The target is an archaeal N-acetylmuramoyl-L-alanine amidase.

Target sequence: MEPLKKVKFIAVHHSQRKIDSVKRIKNLHIKIRGWEDIGYHYLIDKKGKIYFGRSEKFIGAHVFGYNKNSIGICLIGNFDEEKPTKKQIQTLIKFLKEKVRKFKIPIKNILGHREFLNVTKTCPGKFIDMEKIRRMLM

Starting binder: QYLTKKEWKEILKEARKLRKEFKEAVKKAEEKGLPEKEAKIIRNGYEDALDDLNSLPEAKEARRMLKYLRRIIEAVRNGNYKEVYKLLGYEN

Computed backbone of the complex, before any changes:
């Protein structure tokens, strides 16, 4: 896996399944698709527990054109159909504040997957309000 | 990006060709009795996998995804829907 050298962005994703797990996503990416590791660096379940995915030492596989300079975090759920839990958002904000400080990332570069160039997806879901999340980091 | 601009053009061209083949395979499966609800699940799963191809960082992983997509298409063509669901990550 190629090293992740400069973190300019954090990309927020959802797993797009109401009932899901880190184990299922790892199995899909690694065992079924044959990837070297899960594509996301971090994941947050509905109870607000954060999980390590792919090491930050390596580029992820989560946003075309931005993997070399971004960290990917996936919220477990389908947020086109349901709202994130309060615990998920609390954990996400804590995580984002820590990484913004660590890597000196401008808050404007904290993006939902749909906010990256040439993306037609709804990820991380319509109920994930990225403008509100960025305001909570200020 | 690890892939050259030329390599990405080739991968994306193949992905578009496979998408057309996939759509035809599912349409034929529906004509042979695949229920509409199951066909929708299979179509959505394939489109999700295709979107993930667009997220890959390296040529070898992108080429593995093309092989994986071809396996899905072949499983649909053969009526092996247990394998289709396994490949799409719906069942283990």
């Amino acid at each position: 896996m190629e090293p992740l050298k400069k973190v300019k962005f954090i990309a927020v994703h959802h797993s797009q399944r109401k009932i899901d797990s880190v184990k299922r996503i790892k199995n899909l990416h690694i065992k079924i698709r044959g990837w070297e590791d899960i594509g996301y660096h971090y994941l947050i379940d509905k109870k607000g527990k954060i999980y390590f995915g792919r090491s930050e030492k390596f580029i992820g596989a989560h946003v075309f054109g931005y993997n070399k300079n971004s960290i990917g975090i996936c919220l477990i759920g389908n947020f086109d159909e349901e709202k994130p839990t309060k615990k998920q958002i609390q954990t996400l904000i804590k995580f984002l504040k820590e990484k913004v400080r660590k890597f000196k990332i401008p808050i404007k570069n904290i993006l939902g997957h749909r906010e990256f160039l040439n993306v037609t997806k709804t990820c991380p879901g319509k109920f994930i309000d990225m403008e509100k999340i960025r305001r909570m980091l200020m | 990006q690890y892939l050259t601009k030329k390599e990405w053009k080739e991968i994306l061209k193949e992905a578009r060709k496979l998408r057309k083949e996939f759509k035809e395979a599912v349409k034929k499966a529906e004509e042979k009795g695949l229920p509409e609800k199951e066909a929708k699940i299979i179509r959505n799963g394939y489109e999700d996998a295709l979107d993930d191809l667009n997220s890959l960082p390296e040529a070898k992983e992108a080429r593995r995804m093309l092989k994986y997509l071809r396996r899905i298409i072949e499983a649909v063509r053969n009526g092996n829907y247990k394998e289709v669901y396994k490949l799409l990550g719906y069942e283990n």

All structures and binding outcomes here were computed, not measured.

The first mutant changed the binder's A to L at position 49 and E to K at position 58. A49, in helix 2, grazed target R33, and loop residue E58 lay near the like-charged target E36. In silico, the pair lowered affinity. No reliable pose emerged, so it was unclear which replacement hurt, and the starting binder remained the working design.

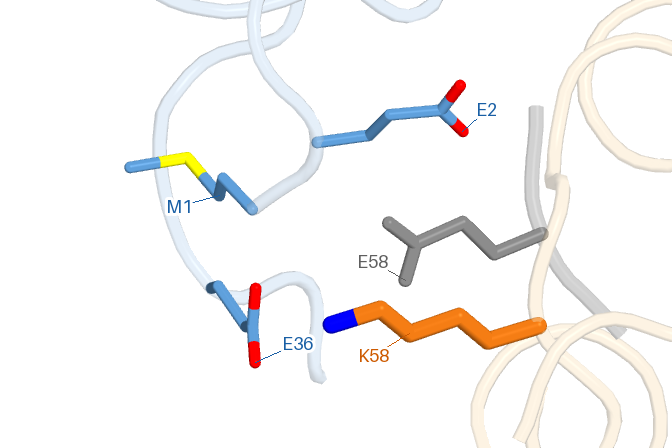
E to K at binder position 58 near target M1, E2 and E36, with the old side chain gray, the new one orange and target residues blue. Dashes in these pictures mark polar contacts in a single prediction; the text goes by what most predictions agree on, which may be fewer bonds.

Next came D to K at position 51 and R to Y at position 71. D51 rested against target K121, and R71, in helix 3, brushed target I32. The modelled binder was about as sticky as before, and the mutant was set aside. It adopted a different pose in which neither new residue kept a steady contact, so the tie said little about either site.

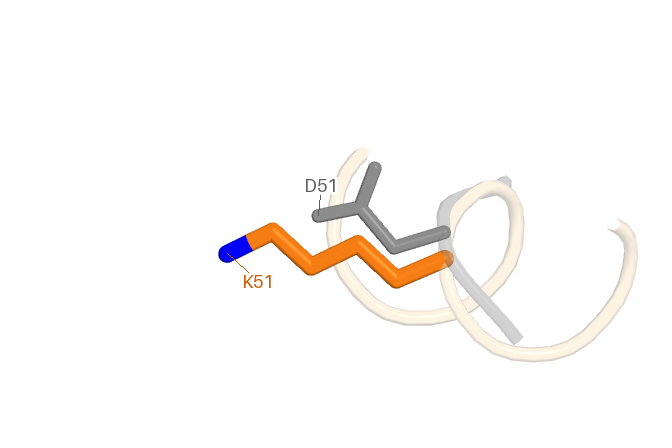
D to K at binder position 51, with the old binder laid onto the new pose and no target residue close enough to draw.

Another mutant combined A to R at position 49 with L to A at position 87, in helix 4. A49 lightly touched target R33, as L87 did target L28 and I32. The predicted verdict was a loss in affinity, with no trustworthy pose, and the pair was dropped. Both larger residues at 49 had now accompanied losses, suggesting limited room, though neither was tested alone.

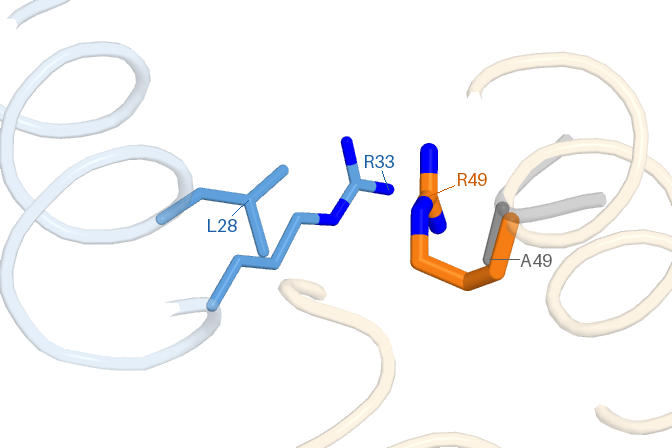
A to R at binder position 49 near target L28 and R33, with the mutant laid onto the earlier design's pose.

D to E at position 48 was paired with E to D at position 61. D48, in helix 2, just reached target Q16, while E61, in helix 3, sat near the like-charged target E36. In silico, affinity rose, and this became the working design. E48 formed a salt bridge with target R17, and D61 made no steady contact. Lengthening one acid probably let it reach a partner, while shortening the other may have eased repulsion.

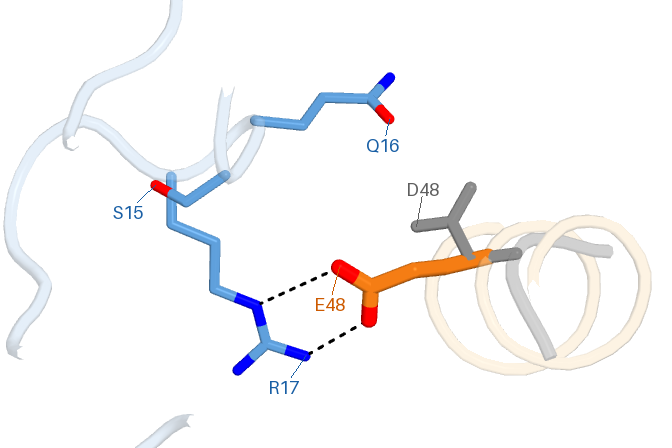
D to E at binder position 48, beside target S15, Q16 and R17.

Then came S to A at position 55 and E to Y at position 58. S55, ending helix 2, lay against target H62 and made backbone hydrogen bonds to it and target N67. E58 was near the target's acidic E2 and E36. The modelled binder became stickier, and both replacements were kept. A55 retained the H62 packing and N67 bond. Y58 settled against target E2 and I59 and hydrogen-bonded to the E2 backbone, while binder Y2 also met E2. Trading repulsion for packing plausibly helped, though A55 may have contributed.

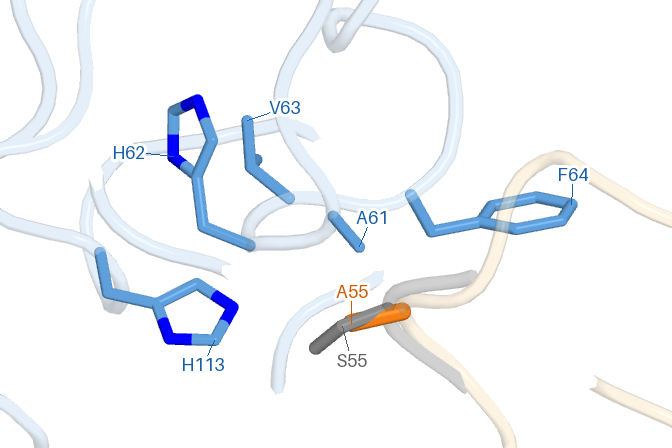
S to A at binder position 55, among target A61, H62, V63, F64 and H113.

The next mutant made E to D at position 48 and P to N at position 57. E48 held the salt bridge to target R17, and loop residue P57 nestled against target I59 and A61. The prediction read as a loss in affinity, so neither was adopted. N57 touched I59 and hydrogen-bonded to target N67 and the G60 backbone, but D48 only skimmed target Q16, and binder D51 lost its salt bridge to target K121. The new bonds apparently could not repay the lost charge pairs or proline's rigidity.

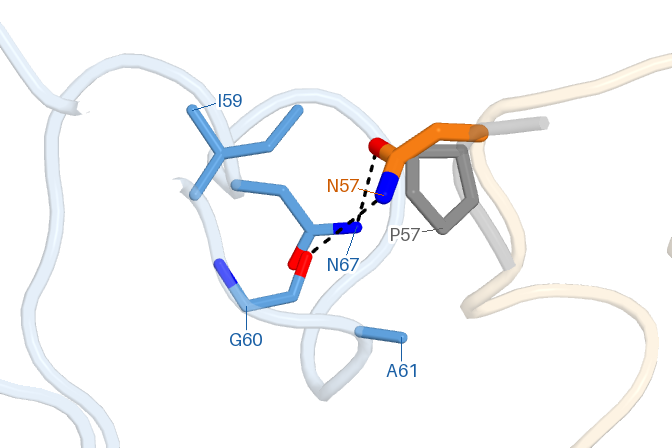
P to N at binder position 57, near target I59, G60, A61 and N67.

M to E at position 65 came with I to V at position 72, both in helix 3. M65 lay across target R33 and W35, while I72 had no steady contact. In silico, affinity increased, and the working design took both. E65 preserved the packing and added a salt bridge to R33 and a hydrogen bond to W35, making it the likelier contributor. Binder D52 stopped packing against R33, but binder N54 met target F64, and binder D61 and R71 bonded to the backbones of target E36 and I32, respectively.

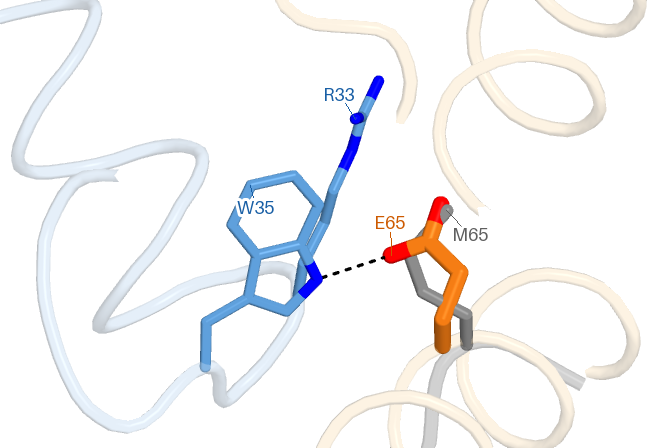
M to E at binder position 65, beside target R33 and W35.

Next were A to I at position 55 and L to F at position 56. A55 sat against target H62 with its backbone bonded to target N67, and loop residue L56 leaned on target W35. The modelled binder became far less sticky, and the pair was discarded. No dependable pose was found. Both replacements added bulk, so crowding was a reasonable guess.

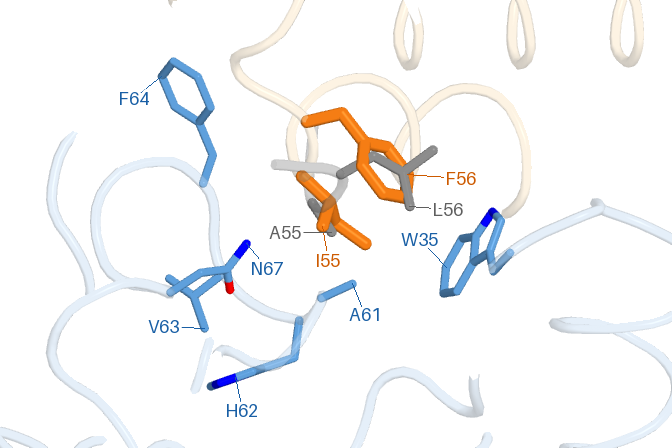
A to I at binder position 55 and L to F at 56, near target W35, H62 and N67.

Q to N at position 1 accompanied L to Q at position 87. Q1 had no steady contact, and L87 only grazed target L28 and I32. The computed verdict was a gain in affinity, and both entered the working design. N1 still had no steady partner and Q87 made the same faint contacts, so the interface did not explain the gain.

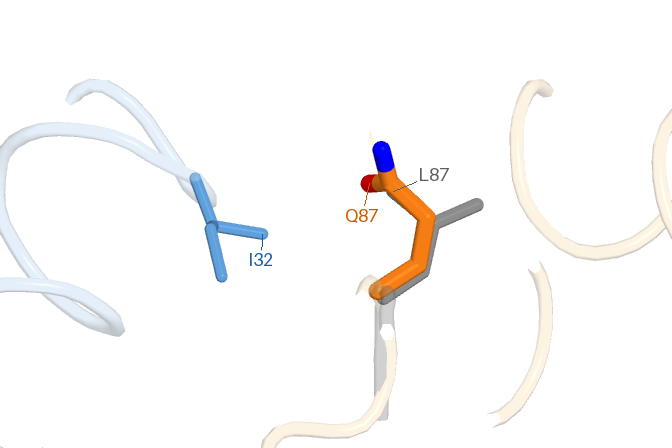
L to Q at binder position 87, near target I32.

The following mutant carried L to Q at position 56 and Y to N at position 58. L56 rested on target W35, while Y58 covered target M1, E2 and I59 and bonded to the E2 backbone. In silico, affinity fell sharply, and the working design stood. Q56 still touched W35, but N58 held no steady contact. Binder P57 left target I59 and binder D61 left W35, despite new backbone bonds elsewhere. Making both loop residues polar probably cost important nonpolar packing.

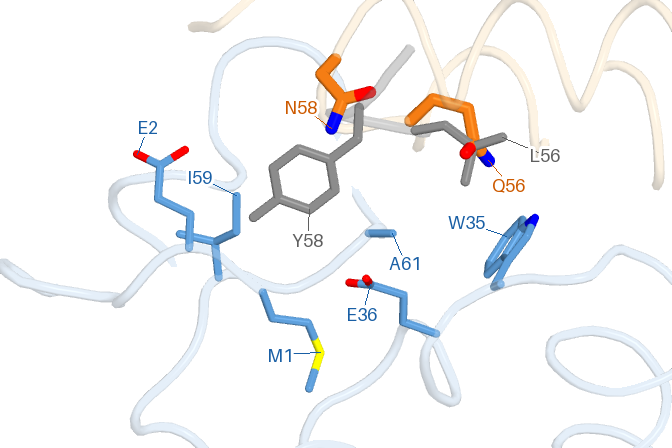
Y to N at binder position 58 and L to Q at 56, near target M1, E2, W35 and I59.

L to K at position 56 was then tried with K to Y at position 86. L56 lay on target W35, and K86, in helix 4, brushed target I32. The modelled binder was much less sticky, had no reliable pose and was not kept. Mutants with F, Q or K at 56 had all fared badly, suggesting that leucine's shape and nonpolar character suited W35, although each carried a second replacement.

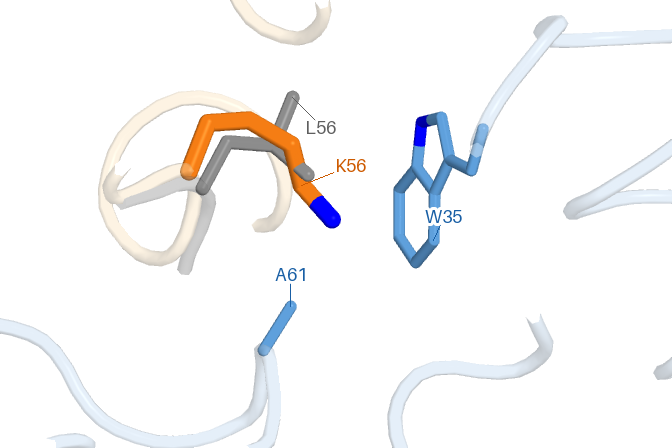
L to K at binder position 56, near target W35 and A61.

Another mutant joined R to L at position 71 with N to P at position 92. R71 hydrogen-bonded to the backbone of target I32, while terminal N92 had no steady partner. The prediction pointed to a loss in affinity, and both were left behind. Neither new residue made steady contact, and binder N54 left target F64, though binder D52 and G89 gained contacts. Leucine's side chain cannot donate a hydrogen bond, which may have mattered. The earlier tie with tyrosine here predated that bond.

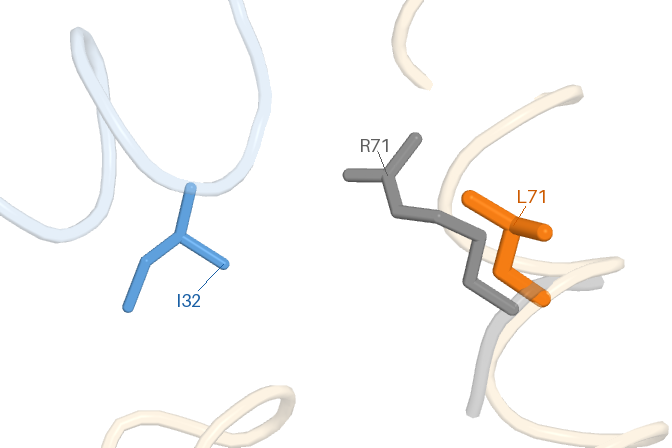
R to L at binder position 71, near target I32.

Y to M at position 58 came with L to M at position 88, in helix 4. Y58 spanned target M1, E2 and I59, and the L88 backbone bonded to target R17. In silico, affinity was essentially unaltered, so the working design stayed. M58 touched only E2, M88 skimmed target R17, R24 and L28, and binder P57 gained contact with target N67. Tyrosine's hydrogen bond to E2 thus seemed dispensable, perhaps provided a large uncharged side chain remained.

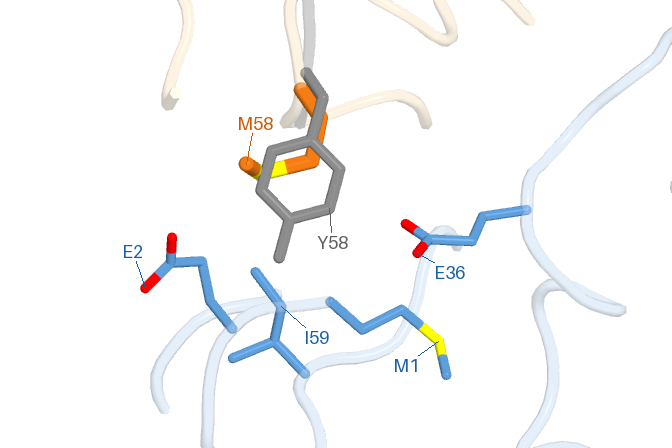
Y to M at binder position 58, near target M1, E2, E36 and I59.

Next came A to Y at position 55 and Y to R at position 68. A55 adjoined target H62 and N67, and Y68, in helix 3, lay against target I32 and R33. The modelled binder was far less sticky, and the mutant was dropped. Without a credible pose, the cause was uncertain. Tyrosine may have crowded position 55, as suspected for isoleucine, while R68 may have repelled R33.

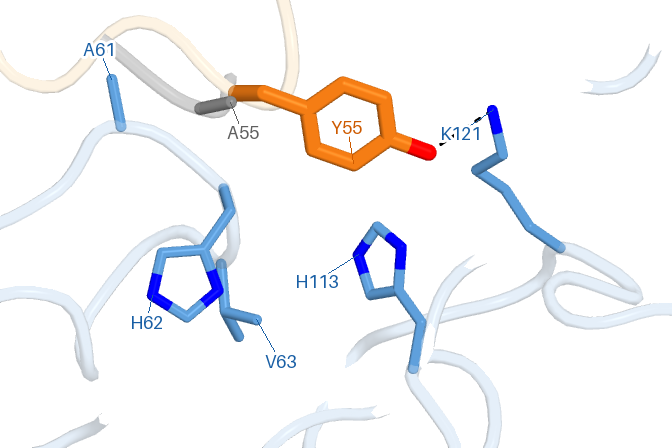
A to Y at binder position 55, near target A61, H62, V63, H113 and K121.

N to S at position 54 was combined with E to L at position 65. N54, in helix 2, touched target F64, and E65 made its salt bridge to target R33 and hydrogen bond to target W35. The computed verdict was a large loss in affinity, and neither was retained. The pose shifted, with S54 bonding to target H113 and the F64 backbone and touching target N118 and V119. L65 merely rested on R33, and binder D51 lost target K121. Removing the polar anchor at 65 may have let the binder slide.

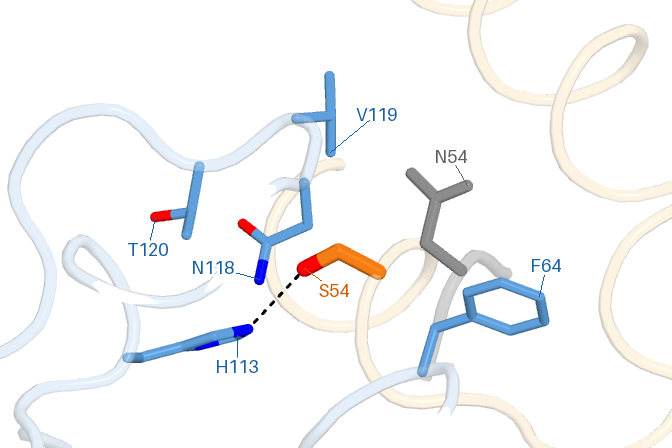
N to S at binder position 54, near target F64, H113, N118, V119 and T120.

R to Y at position 64 was paired with L to F at position 88. R64, in helix 3, lay against target G34 and hydrogen-bonded to its backbone, while the L88 backbone bonded to target R17. In silico, affinity dropped, and the working design was unchanged. F88 kept its bond, but Y64 only packed against G34. The missing hydrogen bond was the likelier cause, since arginine is well suited to reaching a backbone carbonyl.

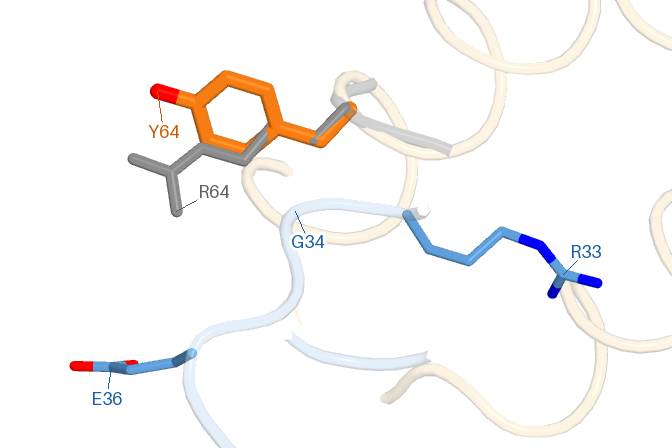
R to Y at binder position 64, near target R33, G34 and E36.

The best design overall carried N1, E48, A55, Y58, D61, E65, V72 and Q87. It had a confidently modelled interface and was predicted to bind far better than the starting binder.

Final binder: NYLTKKEWKEILKEARKLRKEFKEAVKKAEEKGLPEKEAKIIRNGYEEALDDLNALPYAKDARRELKYLRRVIEAVRNGNYKEVYKQLGYEN

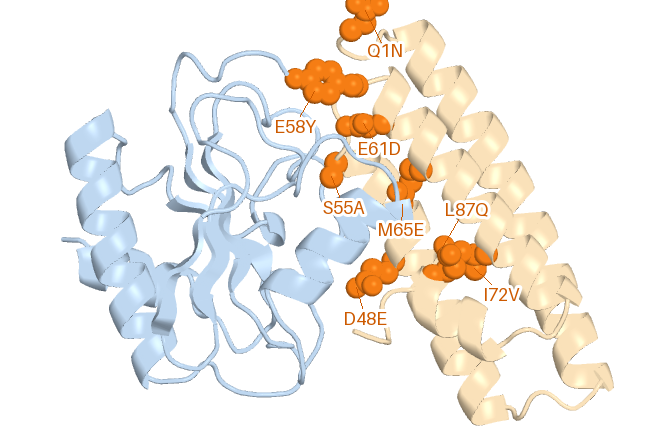
The final complex, with the target pale blue, the binder pale orange and side chains that differ from the start as orange spheres.

Because replacements came in pairs, preferences at single positions remained inferences. The predictions favored acids facing the target's basic residues: binder E48 at R17, D51 at K121, and D52 and E65 at R33, with E65 also bonding to W35. They favored nonpolar packing from binder L56 on target W35, P57 on I59 and A61, W8 on F64, and Y68 on I32 and R33. Binder position 58 suited a large uncharged residue such as tyrosine or methionine, and arginines at 64 and 71 supplied hydrogen bonds to the backbone of target G34 and I32.

The predictions argued against bulk at binder positions 49 and 55, replacing L56, shortening E48 or removing the charge at 65. At 58, they disfavored both a short polar residue and an acid beside the target's E2 and E36.